A binder for this site had to cover a largely greasy helical surface, rich in aromatic and aliphatic side chains, while also accommodating the charged groups around its edges. The target was an ArsR/SmtB family metalloregulatory transcription factor from Agrococcus, and the starting binder was a 90-residue minibinder built from three helices. All structures and effects described here came from a structural model, so they were plausible predictions that no experiment had checked.

Target sequence: MSEVLRKESEDDRVFKALASPIRRRMLDELKASEKTTGALCEALPELDRTTVLQHLRVLEDAALVTGRKVGRERHLSLSPMPIKRIHDRWIGDYMRAAVELFGELDAD

Starting binder sequence: SKEKEMLKDMLLEIIEKMGIFFFIKMIAKFADDEKEKEKLEDEAEDVKEEIEDEAEELLELLEEKGYKRIAEKAEELMMPLFSEFLKKLQ

Predicted structure:
């Protein structure tokens, strides 16, 4: 499998994870504060625990959420790295063009 | 100069919005719910209109302030990148 196809598959996983309003709401909760799995379930009372855990797995598989065990509880955190990685890769050509234009502006 | 820094900031803001537009379009591509997809596409169109309006404003300001040659170069550099960008979103 080519490196290009593998990178696009990883990107697709991130976009798929973000495509659910429920998962975006879960990320908003974690953006506000780190939470235990139980606290995250309480923030989504319209969903049963199994459904929340299924969504959580999708977010973790996309590396948008990381978990850390503290005692018997699992603490969940938002990770911005997959979004930053995709963003930086996609704007690179635009930033190179901008730097060229800035040089033209400064020289004038 | 304050003028040149303002023009640079305008370009950087446009590029930032291009990134936002890209993310919304890609998220919409994977949306399962038709209503959610339409909502996301509408949001993307709003951002695209902001990009177009701000790009037009930047080009007009460059020309008005005597940077016409730079305005022409900005258009030459950015249009192929934007066209390739849109193609990739299909």
């Amino acid at each position: 499998m080519s490196e290009v196809l593998r990178k696009e598959s990883e990107d697709d996983r991130v976009f798929k994870a973000l495509a659910s309003p429920i998962r975006r709401r879960m990320l908003d909760e974690l953006k506000a504060s780190e939470k235990t799995t139980g606290a995250l379930c309480e923030a989504l009372p319209e969903l049963d625990r199994t459904t929340v855990l299924q969504h959580l797995r999708v977010l973790e598989d996309a590396a948008l959420v990381t978990g850390r065990k503290v005692g018997r509880e699992r603490h969940l955190s938002l990770s911005p790295m997959p979004i930053k990685r995709i963003h930086d890769r996609w704007i690179g050509d635009y930033m190179r063009a901008a730097v060229e234009l800035f040089g033209e502006l400064d020289a004038d | 100069s304050k003028e040149k820094e303002m023009l640079k900031d305008m370009l950087l803001e446009i590029i930032e919005k291009m990134g936002i537009f890209f993310f919304i379009k890609m998220i919409a591509k994977f949306a399962d719910d038709e209503k959610e997809k339409e909502k996301l596409e509408d949001e993307a169109e709003d951002v695209k209109e902001e990009i177009e309006d701000e790009a037009e404003e930047l080009l007009e300001l460059l020309e008005e302030k005597g940077y016409k040659r730079i305005a022409e170069k900005a258009e030459e550099l950015m249009m192929p990148l934007f066209s390739e960008f849109l193609k990739k979103l299909q």

In the starting complex, the binder's first helix ran from the target's L105 and F102, past M95 and Y94, to F15 and A19. Its second helix supplied E36, which formed a salt bridge with the target's R24, and its third lay along the target between W90 and D108. Each candidate carried one or more swaps in the binder and was compared with the incumbent, the best design up to that point.

E3I left predicted binding unchanged. Neither glutamate nor isoleucine at this position near the start of the first helix made a lasting contact with the target, so the added hydrophobic surface had no partner. The starting design remained the incumbent.

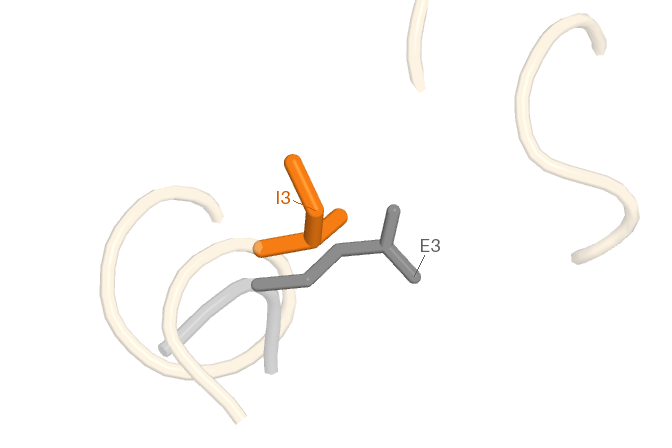
The E3I swap, with no target residue near enough to draw; in the close-ups the old side chain is gray, the new one orange and target residues blue. Each close-up shows one of several predicted models, with close polar atoms joined by dashes; the discussion ignores those that don't recur across predictions.

I70T with L77I, both in the third helix, gave a better predicted binder. I70 had rested against the target's E104, L105 and D108. Threonine kept the L105 contact and added hydrogen bonds to the L105 backbone and to D108, while the binder's neighboring R69 gained a backbone hydrogen bond to D108. At position 77, isoleucine still touched the target's A97 and E100 but no longer reached L101. A small hydroxyl-bearing side chain plausibly suited the target's polar chain end, although neither swap was tested alone. Both were carried forward in the new incumbent.

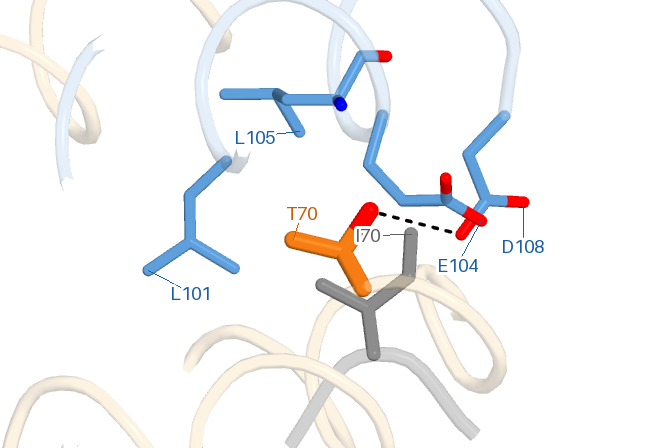
The I70T swap with target residues L101, E104, L105 and D108.

With R69Y, predicted binding held steady. The arginine, early in the third helix, had formed a salt bridge with the target's E104. Tyrosine gave that up, leaned against the target's D108 and preserved the backbone hydrogen bond to it. Either the salt bridge was worth little or the new contact replaced it. The swap was not kept.

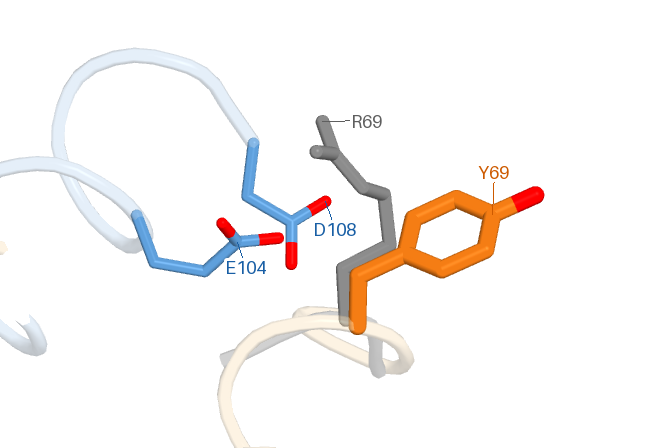
The R69Y swap with target residues E104 and D108.

L11D with R69Q reduced predicted binding. In the first helix, L11 had nestled among the target's A98, L101 and F102, of which aspartate retained only F102. Glutamine at 69 lost the salt bridge to the target's E104 and only grazed D108. Since R69Y had shed that bridge without harm, the likelier cost was placing a carboxylate against nonpolar side chains, where it would lose water without gaining a partner. The pair was dropped.

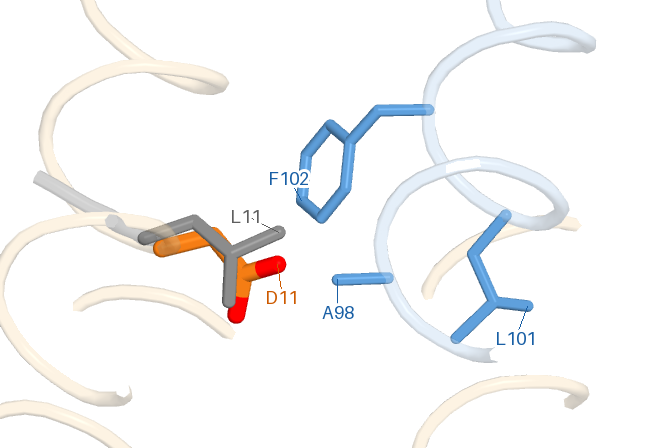
The L11D swap with target residues A98, L101 and F102.

A31Q made no appreciable difference to predicted binding. Alanine, in the loop after the first helix, had only brushed the target's A19, whereas glutamine reached its backbone with a hydrogen bond. Such a bond at the rim may merely have replaced one to water, and the incumbent stayed.

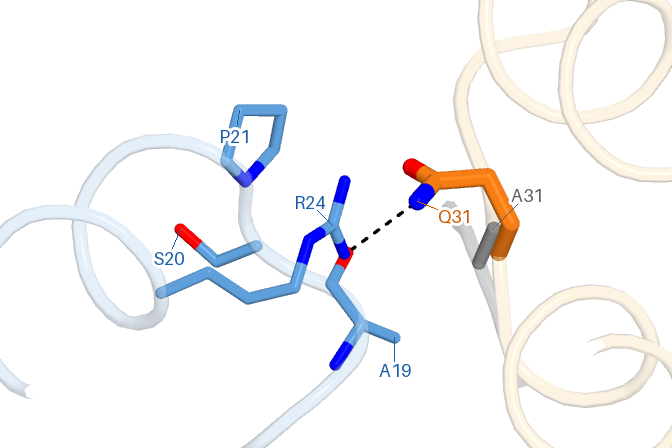
The A31Q swap with target residues A19, S20, P21 and R24.

The candidate carrying F30L and Y67F was a poorer predicted binder. Leucine at the end of the first helix met the same target residues as the phenylalanine had: D12, F15 and K16. Phenylalanine at loop position 67 likewise kept the tyrosine's contacts with the target's L105 and D108, though the binder's T70 lost its hydrogen bond to the L105 backbone. The missing ring at 30 or the missing hydroxyl at 67 could have been responsible. Neither swap was retained.

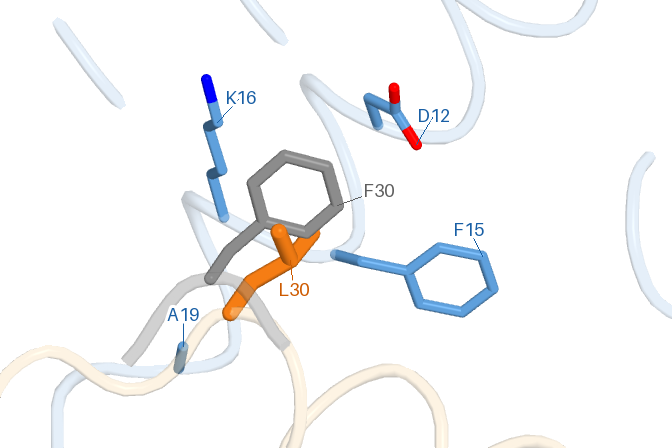
The F30L swap with target residues D12, F15, K16 and A19.

Predicted binding was unchanged by I15M. The isoleucine, midway along the first helix, had sat against the target's Y94 and M95, and methionine held both while extending to A98. This nonpolar patch apparently accepted a longer, more flexible side chain without rewarding it, so I15 stayed.

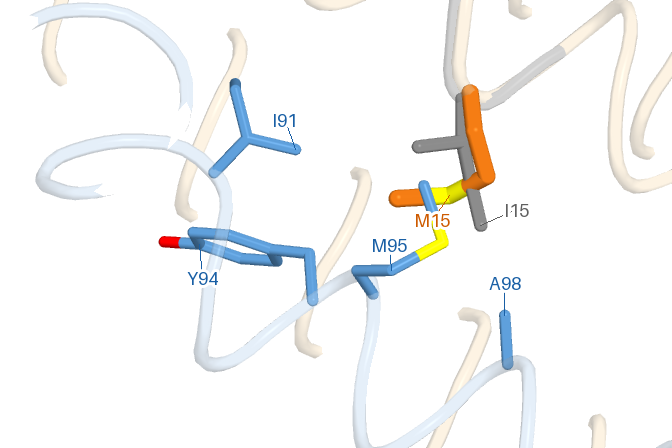
The I15M swap with target residues I91, Y94, M95 and A98.

L7I with L81Q was neither a better nor a poorer predicted binder. Isoleucine at 7, in the first helix, preserved the leucine's contact with the target's L105. Glutamine at 81, in the third, still lay against the target's Y94 but lost a backbone hydrogen bond to it. A tyrosine can accommodate partly polar neighbors, which may explain the tolerance. The incumbent stood.

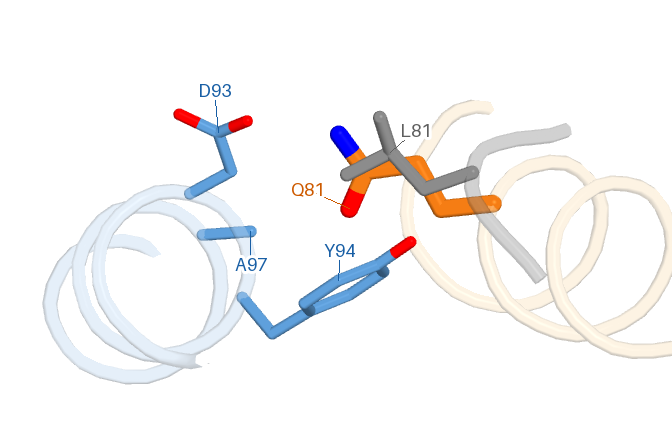
The L81Q swap with target residues D93, Y94 and A97.

P80D improved predicted binding. The proline had made no lasting target contact and the aspartate only skimmed the target's Y94, so direct contacts hardly explained the gain. Proline lacks the backbone NH that a helix needs, and replacing it may have let the third helix settle differently. The first helix changed its contacts too: the binder's L7 moved from the target's L105 to F102, L12 reached the target's V99, and E16 formed a hydrogen bond with the target's H87. This candidate became the incumbent, carrying P80D along with I70T and L77I.

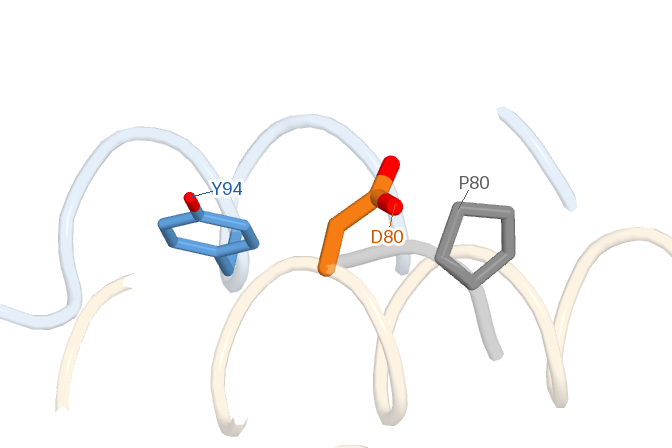
The P80D swap with target residue Y94.

Combining F22W and F85I produced a poorer predicted binder. F22, in the first helix, had leaned on the target's W90, and tryptophan added F15 and I86. In the third helix, F85 had lightly touched the target's W90 and I91, while isoleucine settled against W90. Farther away, the binder's L7, L12 and I15 lost their respective contacts with the target's F102, V99 and Y94. The bulkier indole might have shifted the first helix, but the swaps were not separated, and both were discarded.

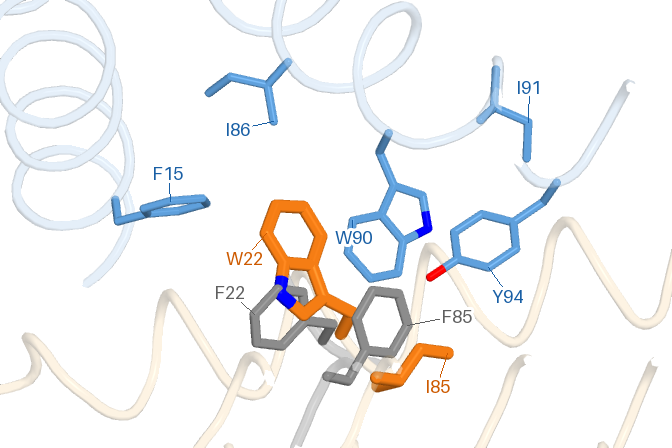
The F22W and F85I swaps with target residues F15, I86, W90, I91 and Y94.

F30M on its own reduced predicted binding. Methionine reached the target's D12, F15 and K16 just as phenylalanine had, and the binder's E16 lost its hydrogen bond to the target's H87. The identity of the partners thus said little. A flat, rigid ring may have fitted the target's F15 and the aliphatic stem of K16 more closely than a flexible chain could. F30 was kept.

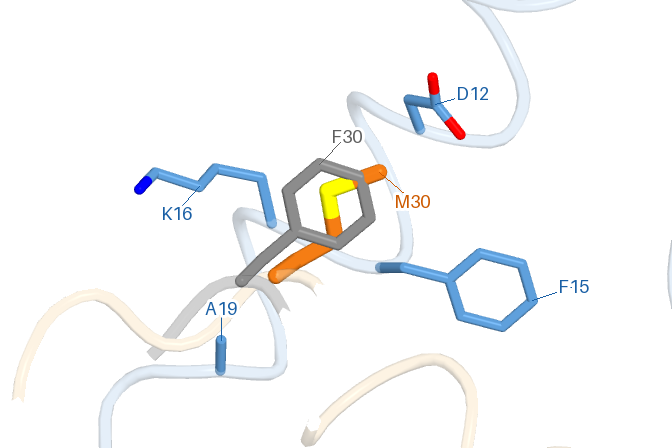
The F30M swap with target residues D12, F15, K16 and A19.

I27M together with F30M also reduced predicted binding. I27, a turn before position 30, had touched the target's L18 and A19, and methionine spread farther to F15 and R24. M30 again kept the ring's partners. Because F30M alone had been detrimental, I27M could not be blamed, but its wider reach did not rescue the candidate, which was set aside.

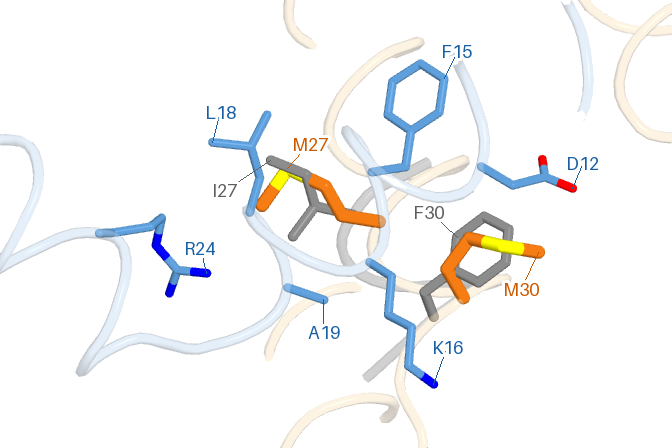
The I27M and F30M swaps with target residues D12, F15, K16, L18, A19 and R24.

I15P yielded a poorer predicted binder. In this incumbent, isoleucine had spanned the target's I91, Y94 and M95, while proline reached only M95. The binder's L11 and L12 also lost the target's A98 and V99, respectively. Given that methionine had been tolerated, proline probably failed through its short reach and its disruption of the helix backbone. It was not adopted.

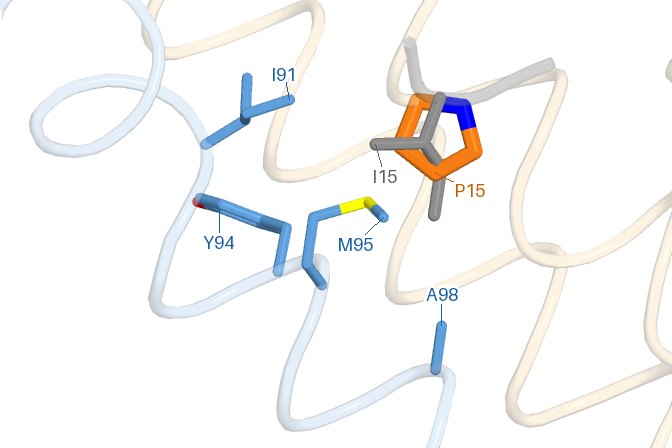
The I15P swap with target residues I91, Y94, M95 and A98.

When F30M was paired with K88R, predicted binding was about unchanged. M30 once more contacted the target's D12, F15 and K16. Near the end of the third helix, lysine had had no stable partner and arginine just reached the target's W90. Arginine may have offset the loss of the ring, or that loss may have been a marginal one; so faint a contact did not settle the matter. The incumbent was retained.

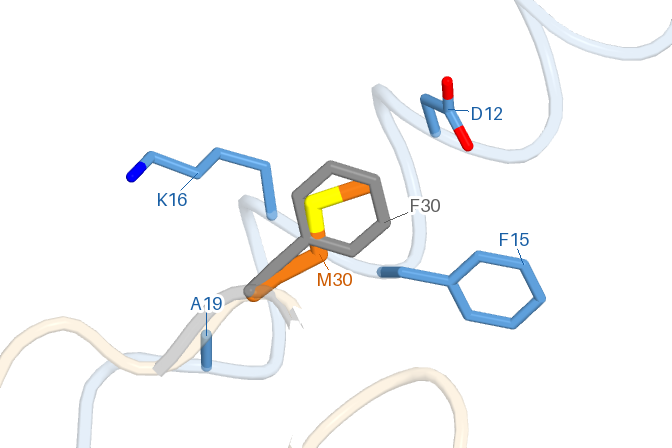
The F30M swap with target residues D12, F15, K16 and A19.

Y67E had no clear effect on predicted binding. The loop tyrosine had rested on the target's L105, which glutamate scarcely reached. The ring therefore seemed dispensable in this incumbent, which hinted that F30L had been the costlier partner of Y67F earlier. The swap was not carried forward.

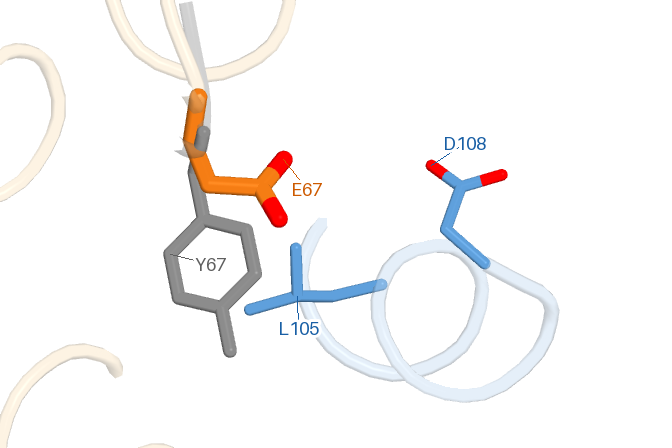
The Y67E swap with target residues L105 and D108.

K4W left predicted binding where it was. The lysine, early in the first helix, had lain along the target's F102, L105 and D106. Tryptophan touched the target's F102 and A107 and formed a hydrogen bond with the F102 backbone, while the binder's Y67 lost the target's L105. These exchanges seemed to balance, and K4 stayed.

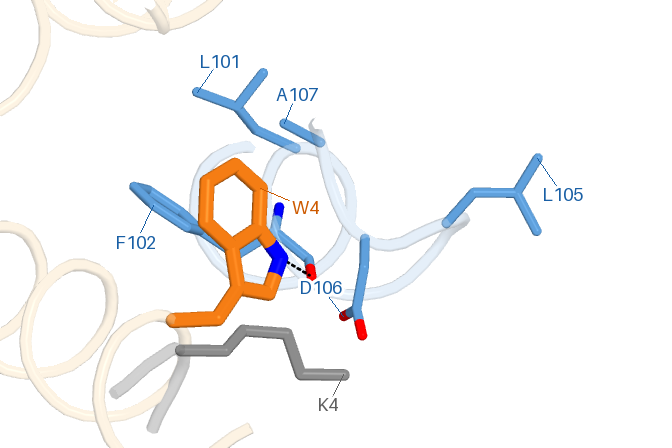
The K4W swap with target residues L101, F102, L105, D106 and A107.

With L11F, predicted binding was similarly unchanged. Phenylalanine met the target's A98 and F102, exactly as leucine had. Set beside the candidate containing L11D, this suggested that nonpolar character mattered more here than exact shape. Leucine remained in place.

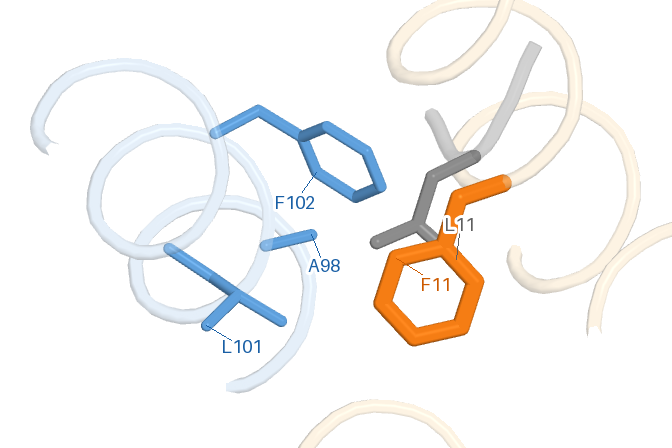
The L11F swap with target residues A98, L101 and F102.

L7M with E84R was an equivalent predicted binder. Methionine maintained the leucine's contact with the target's F102, and arginine in the third helix stayed as marginal to the target's Y94 as glutamate had been, despite the reversed charge. The hydrogen bond from the binder's E16 to the target's H87 disappeared without a net penalty, which argued against its being essential. Neither swap was kept.

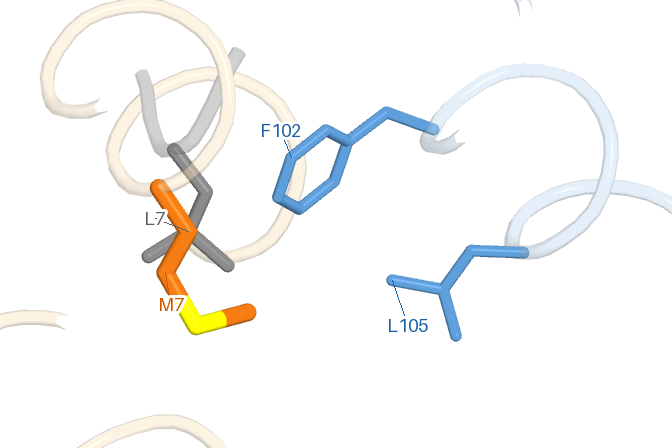
The L7M swap with target residues F102 and L105.

L62W did not shift predicted binding. Leucine, late in the second helix, had touched the target's F102, whereas tryptophan lay against L101 and L105. The binder's K4 gained hydrogen bonds to the target's backbone at D106 and D108, but its L7, L11 and L12 lost the target's F102, A98 and V99, respectively. The larger ring appeared to trade one set of contacts for another, and the incumbent held.

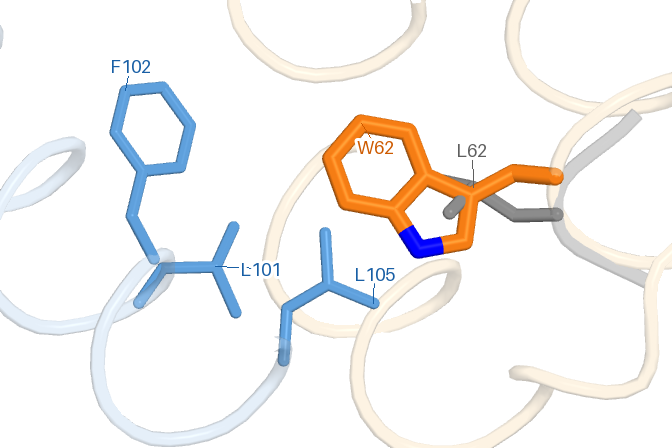
The L62W swap with target residues L101, F102 and L105.

The best design overall carried I70T, L77I and P80D. It was a better predicted binder than the starting design, and its interface was modelled with confidence.

Final binder sequence: SKEKEMLKDMLLEIIEKMGIFFFIKMIAKFADDEKEKEKLEDEAEDVKEEIEDEAEELLELLEEKGYKRTAEKAEEIMMDLFSEFLKKLQ

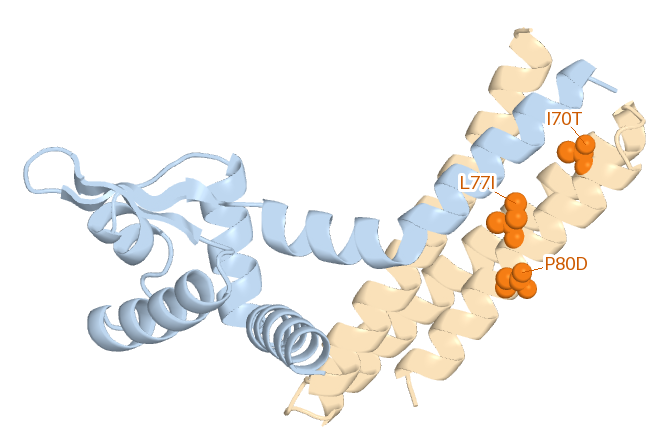
The final complex, with the target in pale blue, the binder in pale orange and the side chains that differ from the start as orange spheres.

For this target, the predictions favored a continuous nonpolar face on the binder's first helix. Positions 7, 11, 12 and 15 covered the target from I91 to F102, with leucine or phenylalanine suiting 11 and isoleucine or methionine suiting 15. Binder residues F22, F23, M26 and I27 covered the patch formed by the target's F15, L18, A19, I83, I86 and W90. An aromatic ring was the safest choice at binder position 30, against the target's D12, F15 and K16. The binder's F23, M26 and E36, the last paired with the target's R24, were never varied, so their importance rested on contacts alone.

In the third helix, the predictions favored threonine at 70 together with isoleucine at 77, and aspartate over proline at 80. In the final model, T70 lay against the target's L101 and F102, so its earlier hydrogen bonds were not a fixed requirement, while I77 met the target's Y94 and A97. The things to avoid were proline within the contacting helices, the combination of F22W with F85I and, probably, a charge at position 11. Added bulk or hydrogen bonds at peripheral binder positions such as 4, 31 and 62 brought no predicted gain.